Q: What surface does the binder cover on this target, a DUF1877 family protein from Gammaproteobacteria?

A: It covers a mostly helical face, where hydrophobic side chains lie among charged ones, along with a neighboring stretch of helix, loop and strand. The design is a 64-residue minibinder that brings two helices to this surface. All structures and binding effects described here are predicted by computer, not measured in a laboratory.

Q: The target sequence is: MPDVYLLGKPDEIEALAPDDAPDEIALCLNTGPLDREARLPLYALLEGLLIEEAGGLESLVQAIDADGPYLFRVDEKVCDKLARFEDEAVETLLLNWRACAAIEGLQIDQDDLLKFLFELTHLCKIRDQNSDLELYLYHEG

The starting binder is: NSSHTPVGRKFDRFRRERIARLEREIAALKAIIANTPPGSKRNRKARMLAMLKQQLVDLLRAEA

Predicted complex (target, then binder):
Amino acid sequence: MPDVYLLGKPDEIEALAPDDAPDEIALCLNTGPLDREARLPLYALLEGLLIEEAGGLESLVQAIDADGPYLFRVDEKVCDKLARFEDEAVETLLLNWRACAAIEGLQIDQDDLLKFLFELTHLCKIRDQNSDLELYLYHEG
Amino acid sequence: NSSHTPVGRKFDRFRRERIARLEREIAALKAIIANTPPGSKRNRKARMLAMLKQQLVDLLRAEA
């Protein structure tokens, strides 16, 4: 199962049970083939960090069950940067992200990556406008 | 607001596609709510509907 971004209220998301459907309480964005190894380089580029320094930018909150799902919190600085993202900077970010080994190996179409960035930045803009919402990453396991 | 650049034109297309999907999701969720008995499940669906409507408003403002 692909990983999913969840935007919603912390007290509802962190109370998810193994059989709950996250899309009933959160706005969801399916990441498709963009697993943690693909997402951390994006965060590192946004924060000006080395990739090996980026692990905490998606930090574990809890295991919903012993073998998953697992819930991660997306770092607030990453969310803030994505919320303020300027269209003119997108091409440079996309070029640098596509050059990362994890992204090169996935052979994802450039327009699909661009659309993903568009959708992720939109979720972060909603988060910025709504102080009771936070962004999580849901990993089925 | 530059819709005349290649990236800007792609973002305009993505926005229009997102709006169209939201309109369909909102319509589908309204139908589900209409067939859900009053109670906590219906209330959660109504809250989700409000979130989707707000997302739509935000996207329409971005086109203005």
């Amino acid at each position: 199962m692909p990983d999913v971004y969840l935007l919603g209220k912390p007290d509802e998301i962190e109370a998810l049970a193994p059989d709950d459907a996250p899309d009933e309480i959160a706005l969801c964005l399916n990441t498709g083939p963009l697993d943690r190894e693909a997402r951390l380089p994006l965060y590192a580029l946004l924060e000006g960090l080395l990739i090996e320094e980026a692990g905490g930018l998606e930090s574990l909150v809890q295991a919903i069950d012993a073998d998953g799902p697992y819930l991660f919190r997306v770092d607030e600085k990453v969310c803030d940067k994505l919320a303020r993202f300027e269209d003119e900077a997108v091409e440079t970010l996309l070029l640098n992200w596509r050059a990362c080994a994890a992204i090169e190996g996935l052979q994802i179409d450039q327009d699909d990556l661009l659309k993903f960035l568009f959708e992720l930045t939109h979720l972060c803009k909603i988060r910025d406008q709504n102080s009771d919402l936070e962004l999580y990453l849901y990993h089925e396991g | 607001n530059s819709s005349h650049t290649p990236v800007g034109r792609k973002f305009d297309r993505f926005r229009r596609e997102r709006i169209a999907r939201l309109e369909r999701e909102i319509a589908a969720l309204k139908a589900i709510i209409a067939n859900t008995p009053p109670g906590s499940k219906r209330n959660r669906k109504a809250r989700m509907l409000a979130m989707l409507k707000q997302q739509l408003v935000d996207l329409l403002r971005a086109e203005a």

How do they fit together?

A: On the binder's first helix, F11 and F14 rest against the target's L114 and F118. Around them, binder K10 and R13 form salt bridges with target D111, E17 with target K115, and R18 and R21 with target E119. On the second helix, M48 and M51 cover the target's stretch from E24 to L27, while Q55 and L59 lie by its H122. This design is the current lead to begin with, and each variant is built on, and compared with, the current lead of the moment.

Q: What does K to H at position 45 of the binder do?

A: It is predicted to be deleterious. K45, on the second helix, has no lasting contact with the target in this design, so the contacts don't explain the result. With histidine, the binder cannot be placed reliably on the target. The lysine stays.

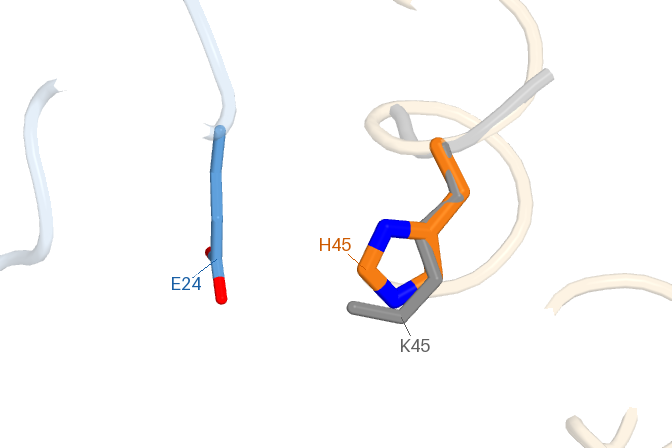
K to H at position 45 is shown near target E24, with the old side chain in gray, the new one in orange and the target in blue. Dashes in these pictures mark polar contacts in a single prediction; the discussion ignores those that don't recur across predictions.

Q: And Q to E at position 55, further along that helix?

A: This substitution is predicted to be neutral. Glutamine and glutamate have nearly the same shape, and both lie against the target's H122 and I126. The added charge seems to make little difference, and the current lead is unchanged.

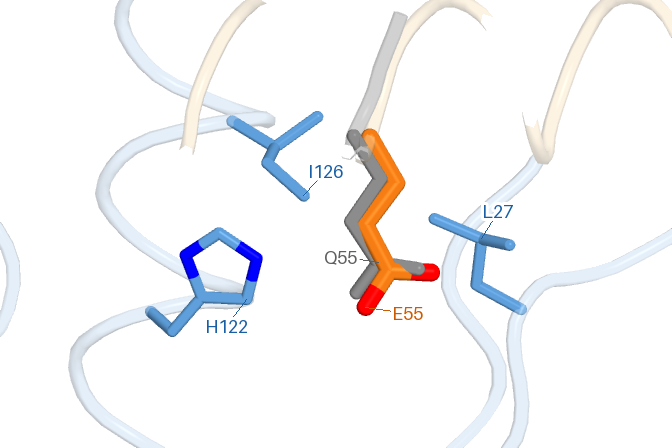
Q to E at position 55 is shown with target L27, H122 and I126.

Q: On the first helix, how does R to L at position 15 fare?

A: It is predicted to be strongly deleterious. Binder R15 leans on target F118, whereas the leucine variant has no dependable placement. Leucine might seem a natural partner for an aromatic ring, but arginine reaches further and carries a positive charge, which may matter on this rather acidic face. R15 is retained.

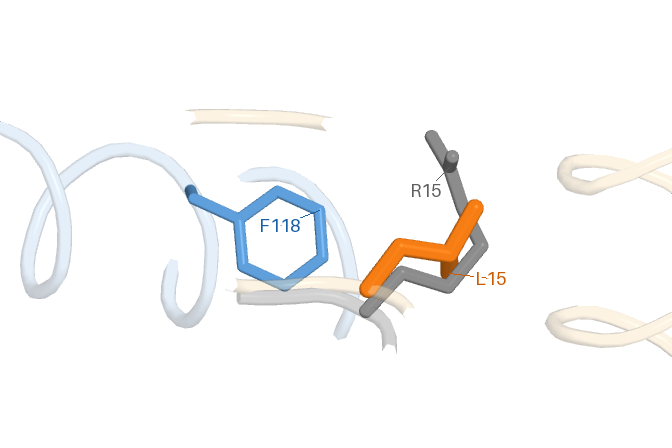
R to L at position 15 is shown with target F118.

Q: What about F to W at position 14?

A: The predicted effect is neutral. Binder F14 sits against target L114, K115 and F118. Tryptophan keeps F118 but trades the others for E119 and H122, and forms a hydrogen bond to E119. Elsewhere, binder M51 gains contact with target L133, while F11 loses target V90 and L114, and E17 loses its salt bridge to target K115. The gains and losses plausibly cancel, and F14 stays.

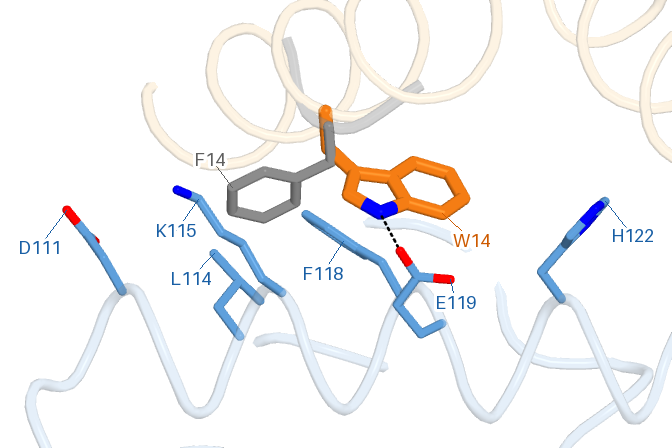
F to W at position 14 is shown with target D111, L114, K115, F118, E119 and H122.

Q: How does R to M at position 44 turn out?

A: It is predicted to be deleterious. Binder R44, on the second helix, only grazes target E24 and I25, and methionine just brushes E24. Such faint contacts explain little, though losing a positive charge near an acidic patch could contribute. The substitution is dropped.

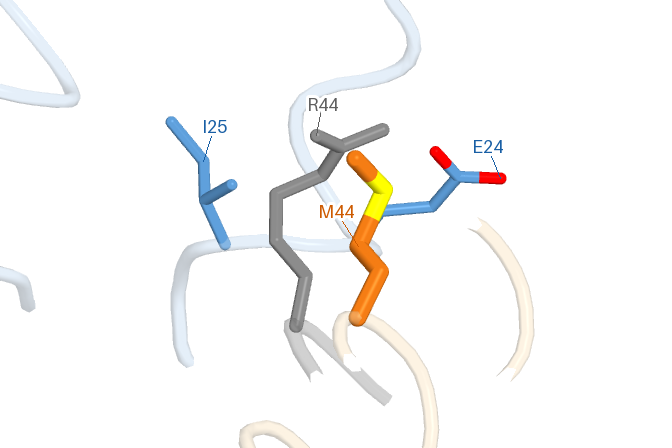
R to M at position 44 is shown with target E24 and I25.

Q: What happens with R to P at position 18?

A: The prediction is a strongly deleterious effect. Binder R18 forms a salt bridge with target E119, and with proline the arrangement of the complex becomes uncertain. Proline lacks the backbone NH needed for helical hydrogen bonding, so it probably disturbs the first helix as well as removing a long side chain. The current lead stands.

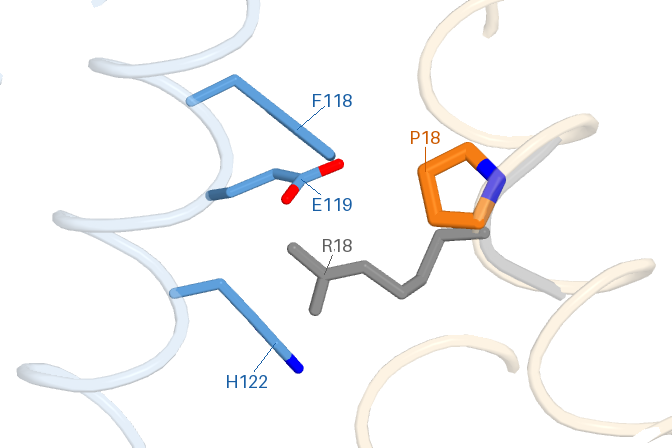
R to P at position 18 is shown with target F118, E119 and H122, with the variant laid onto the earlier design's pose.

Q: And F to V at position 11?

A: That is predicted to be deleterious. Binder F11 spans target D87, V90, L114 and F118, and the valine variant yields no trustworthy binding position. Valine is probably too short to fill that space, and its branching next to the backbone makes it a poorer helix former. F11 is kept.

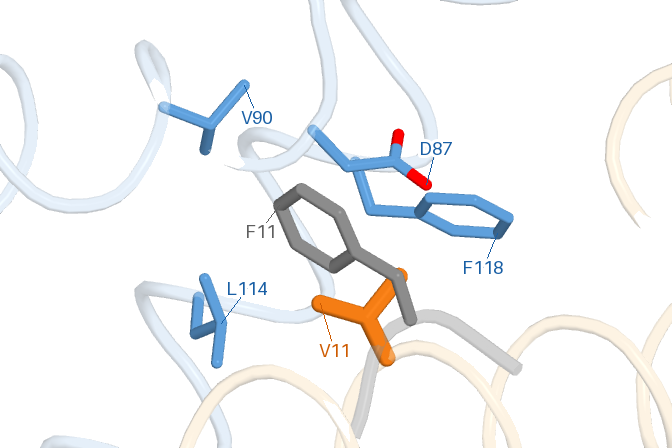
F to V at position 11 is shown with target D87, V90, L114 and F118.

Q: What does M to F at position 48 do?

A: It is predicted to be strongly beneficial. Binder M48, on the second helix, lies over target E24, I25 and A26. Phenylalanine keeps these contacts and extends to L27, so a broad, rigid ring may cover this stretch better than a flexible chain.

The first helix adjusts too. Binder R15 gains a salt bridge to target D87, and R18 settles against target F118 and forms a hydrogen bond to its backbone. In exchange, binder K10 loses contact with target L114, and Q55 and L59 with target H122. The benefit may therefore reflect the seating of the whole binder. This variant becomes the current lead.

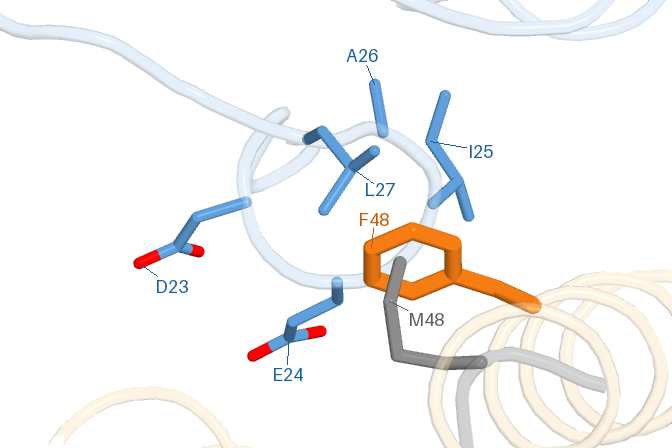
M to F at position 48 is shown with target D23, E24, I25, A26 and L27.

Q: With F48 in place, what does K to H at position 45 do?

A: It is again predicted to be deleterious. In the current lead, binder K45 lies against target E24 and forms a salt bridge with it. Histidine, shorter and mostly uncharged, hardly reaches E24. Binder L29 also loses contact with E24, and K41 loses a salt bridge to target D20. Since histidine does worse even where K45 has no stable partner, the lysine may offer something more general, such as positive charge near an acidic region. K45 remains.

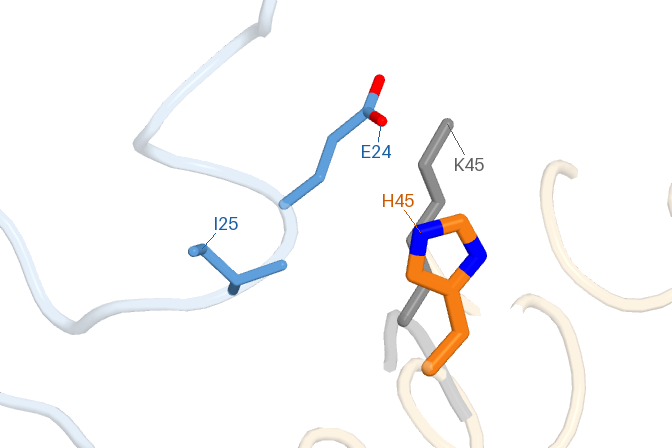
K to H at position 45 is shown with target E24 and I25.

Q: Back on the first helix, what about K to Y at position 10?

A: This one is predicted to be strongly deleterious. Binder K10 rests on target D111 and forms a salt bridge with it. Tyrosine makes a hydrogen bond to D111 and also touches L114, but has no charge to pair with the aspartate. Binder R18 loses its hydrogen bond to the backbone of target F118 as well. The added contact apparently cannot make up for these losses, and K10 is kept.

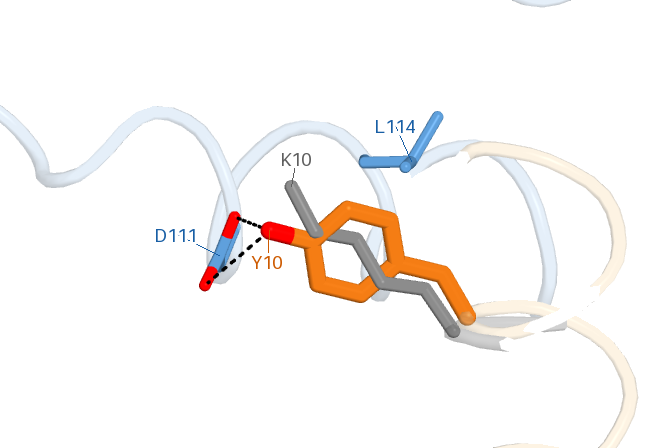
K to Y at position 10 is shown with target D111 and L114.

Q: How does R to W at position 18 compare?

A: It is predicted to be beneficial. In the current lead, binder R18 touches target F118 and H122, forms hydrogen bonds to H122 and the F118 backbone, and makes a salt bridge with E119. Tryptophan gives up those polar bonds and lies against F118, E119 and H122. Its large ring system may suit a site flanked by aromatic rings, and unlike proline it fits readily into a helix.

The binder also shifts on the target. F48 now meets target K9 and L133, and K45 meets target I25. Binder E17 loses its salt bridge to target K115, and L29 and I32 leave target E24. Some of the gain may come from this repositioning. The variant, carrying both W18 and F48, becomes the current lead.

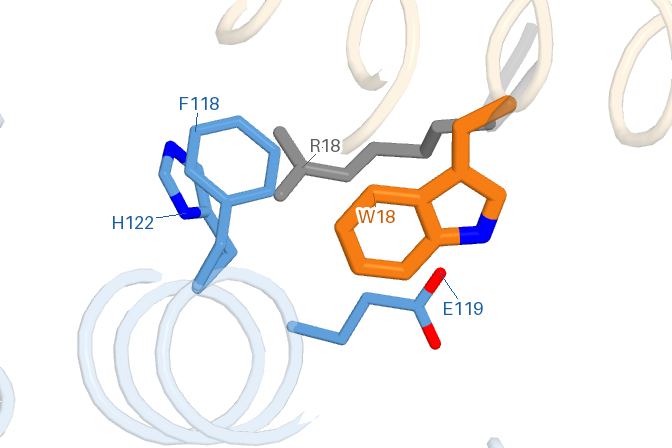
R to W at position 18 is shown with target F118, E119 and H122.

Q: What follows from F to I at position 48?

A: The substitution is predicted to be strongly deleterious. The binder shifts again: where F48 touches target K9 and L133, isoleucine lies over E24, I25 and A26, as methionine does in the starting design. Binder R15 loses its salt bridge to target D87, K45 loses target I25, and L49 loses target E24. Salt bridges return between binder E17 and target K115 and between binder R47 and target E12, but R47 also nears the like charge of target K9.

Both methionine and isoleucine fall well short of phenylalanine, which suggests that the ring's size and shape matter beyond hydrophobicity alone. F48 stays.

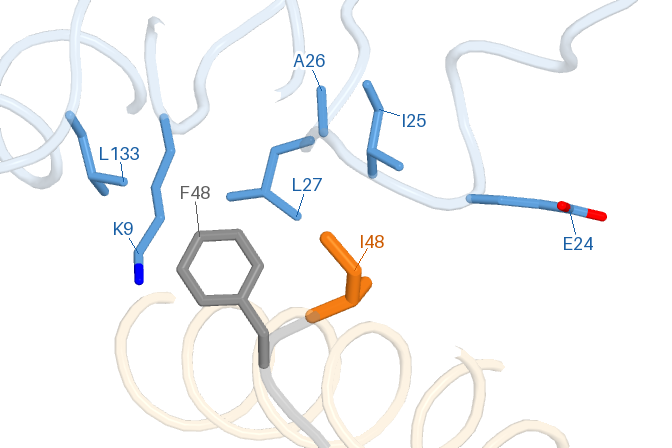
F to I at position 48 is shown with target K9, E24, I25, A26, L27 and L133.

Q: And R to Y at position 13?

A: It is predicted to be neutral. In the current lead, R13 on the binder's first helix only skims target D111, and tyrosine finds no consistent partner, so there seems little to lose. Binder E17 regains its salt bridge to target K115 but also approaches the negative charge of target E119. The substitution is not carried forward.

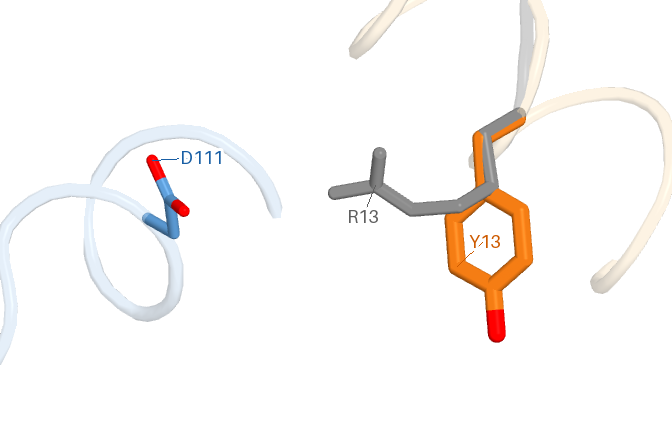
R to Y at position 13 is shown with target D111.

Q: Near the end of the second helix, what does L to F at position 59 do?

A: Its predicted effect is neutral. In the current lead, binder L59 rests against target H122 and K125. Phenylalanine keeps these and adds I126 and Q129, yet the wider contact brings no clear advantage, perhaps because it lies at the rim of the interface. L59 stays.

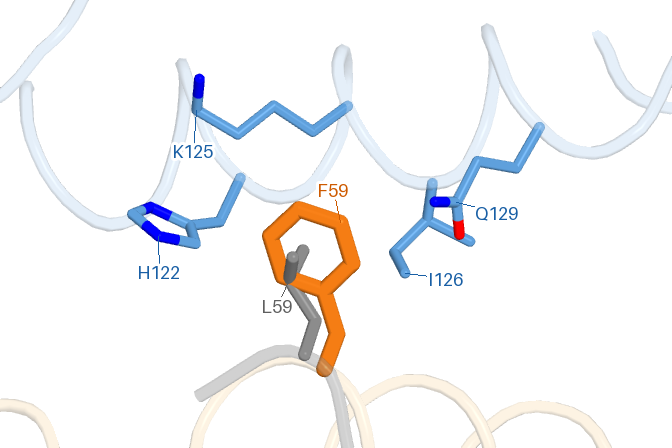
L to F at position 59 is shown with target H122, K125, I126 and Q129.

Q: What about L to T at position 59?

A: This is also predicted to be neutral. The small, polar threonine gives up leucine's contacts with target H122 and K125 and forms a hydrogen bond to Q129. Binder L56 moves against target H122, which may compensate. The current lead is unchanged.

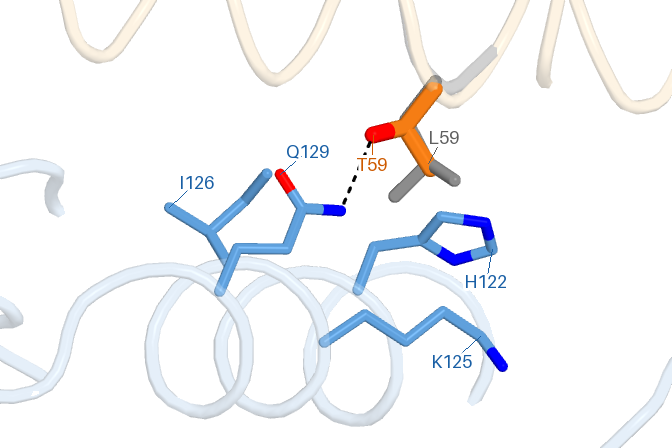
L to T at position 59 is shown with target H122, K125, I126 and Q129.

Q: How does R to D at position 13 fare?

A: The charge reversal is predicted to be neutral. Binder R13 has only a glancing contact with target D111, and aspartate has no persistent contact at all. Together with the tyrosine variant, this suggests that position 13 contributes little in the current lead, unlike nearby K10. R13 stays.

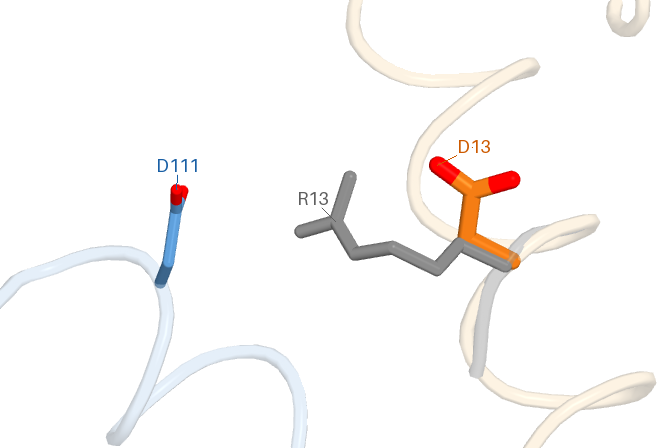
R to D at position 13 is shown with target D111.

Q: And L to Y at position 59?

A: It is predicted to be neutral. Like phenylalanine, tyrosine keeps leucine's contacts with target H122 and K125 and extends to I126 and Q129. Aliphatic, aromatic and small polar side chains all do about equally well, as might be expected of a partly exposed position. The current lead keeps L59.

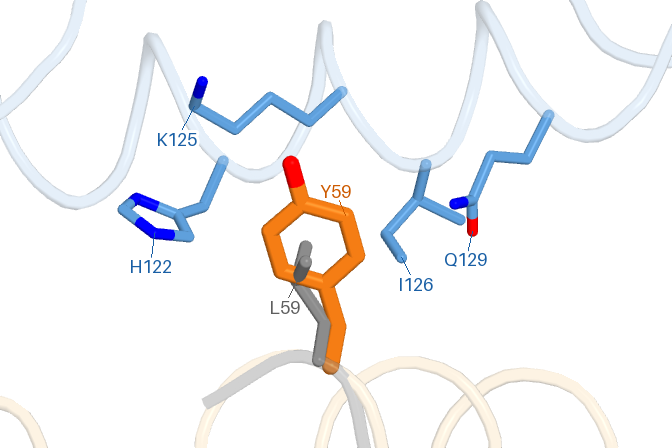
L to Y at position 59 is shown with target H122, K125, I126 and Q129.

Q: Which design comes out best overall?

A: The one combining M to F at position 48 with R to W at position 18. It is predicted to bind far better than the starting design, and its interface is modelled with confidence.

Its sequence is: NSSHTPVGRKFDRFRREWIARLEREIAALKAIIANTPPGSKRNRKARFLAMLKQQLVDLLRAEA

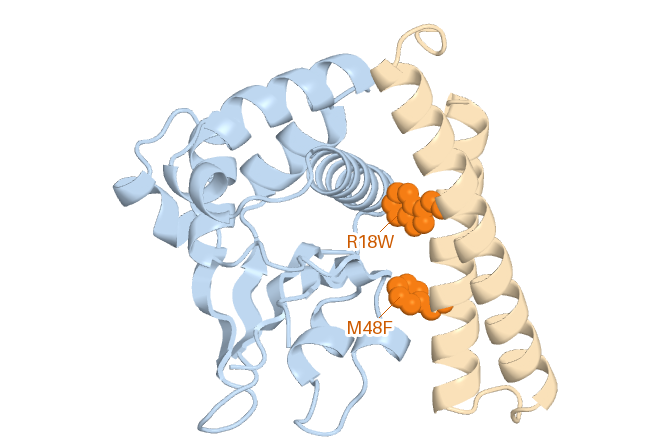
The whole final complex is shown with the target in pale blue, the binder in pale orange and the side chains that differ from the start as orange spheres.

Q: What does this target want from a binder?

A: The predictions favor large aromatic side chains on both helices. On the first, binder F11, F14 and W18 surround target F118, together spanning from V90 and L114 to H122, and position 14 also accepts tryptophan. On the second, F48 meets target K9 and L133. Binder L49, L52, L56 and L60 add hydrophobic contact, though their individual contributions are untested.

The predictions also favor long, positive side chains at particular places: binder K10 for target D111, R15 for target D87 and F118, and R44 and K45 near target E24 and I25, where the reason is less clear. Positions 13 and 59 tolerate varied chemistry, and position 55 accepts glutamate in the starting design.

They argue against proline within the first helix, branched aliphatic replacements for the rings at positions 11 and 48, and the uncharged replacements tried at positions 10, 15, 44 and 45. Extra contact alone does not ensure better predicted binding: a ring helps at positions 18 and 48, makes no clear difference at 59, and is costly at 10.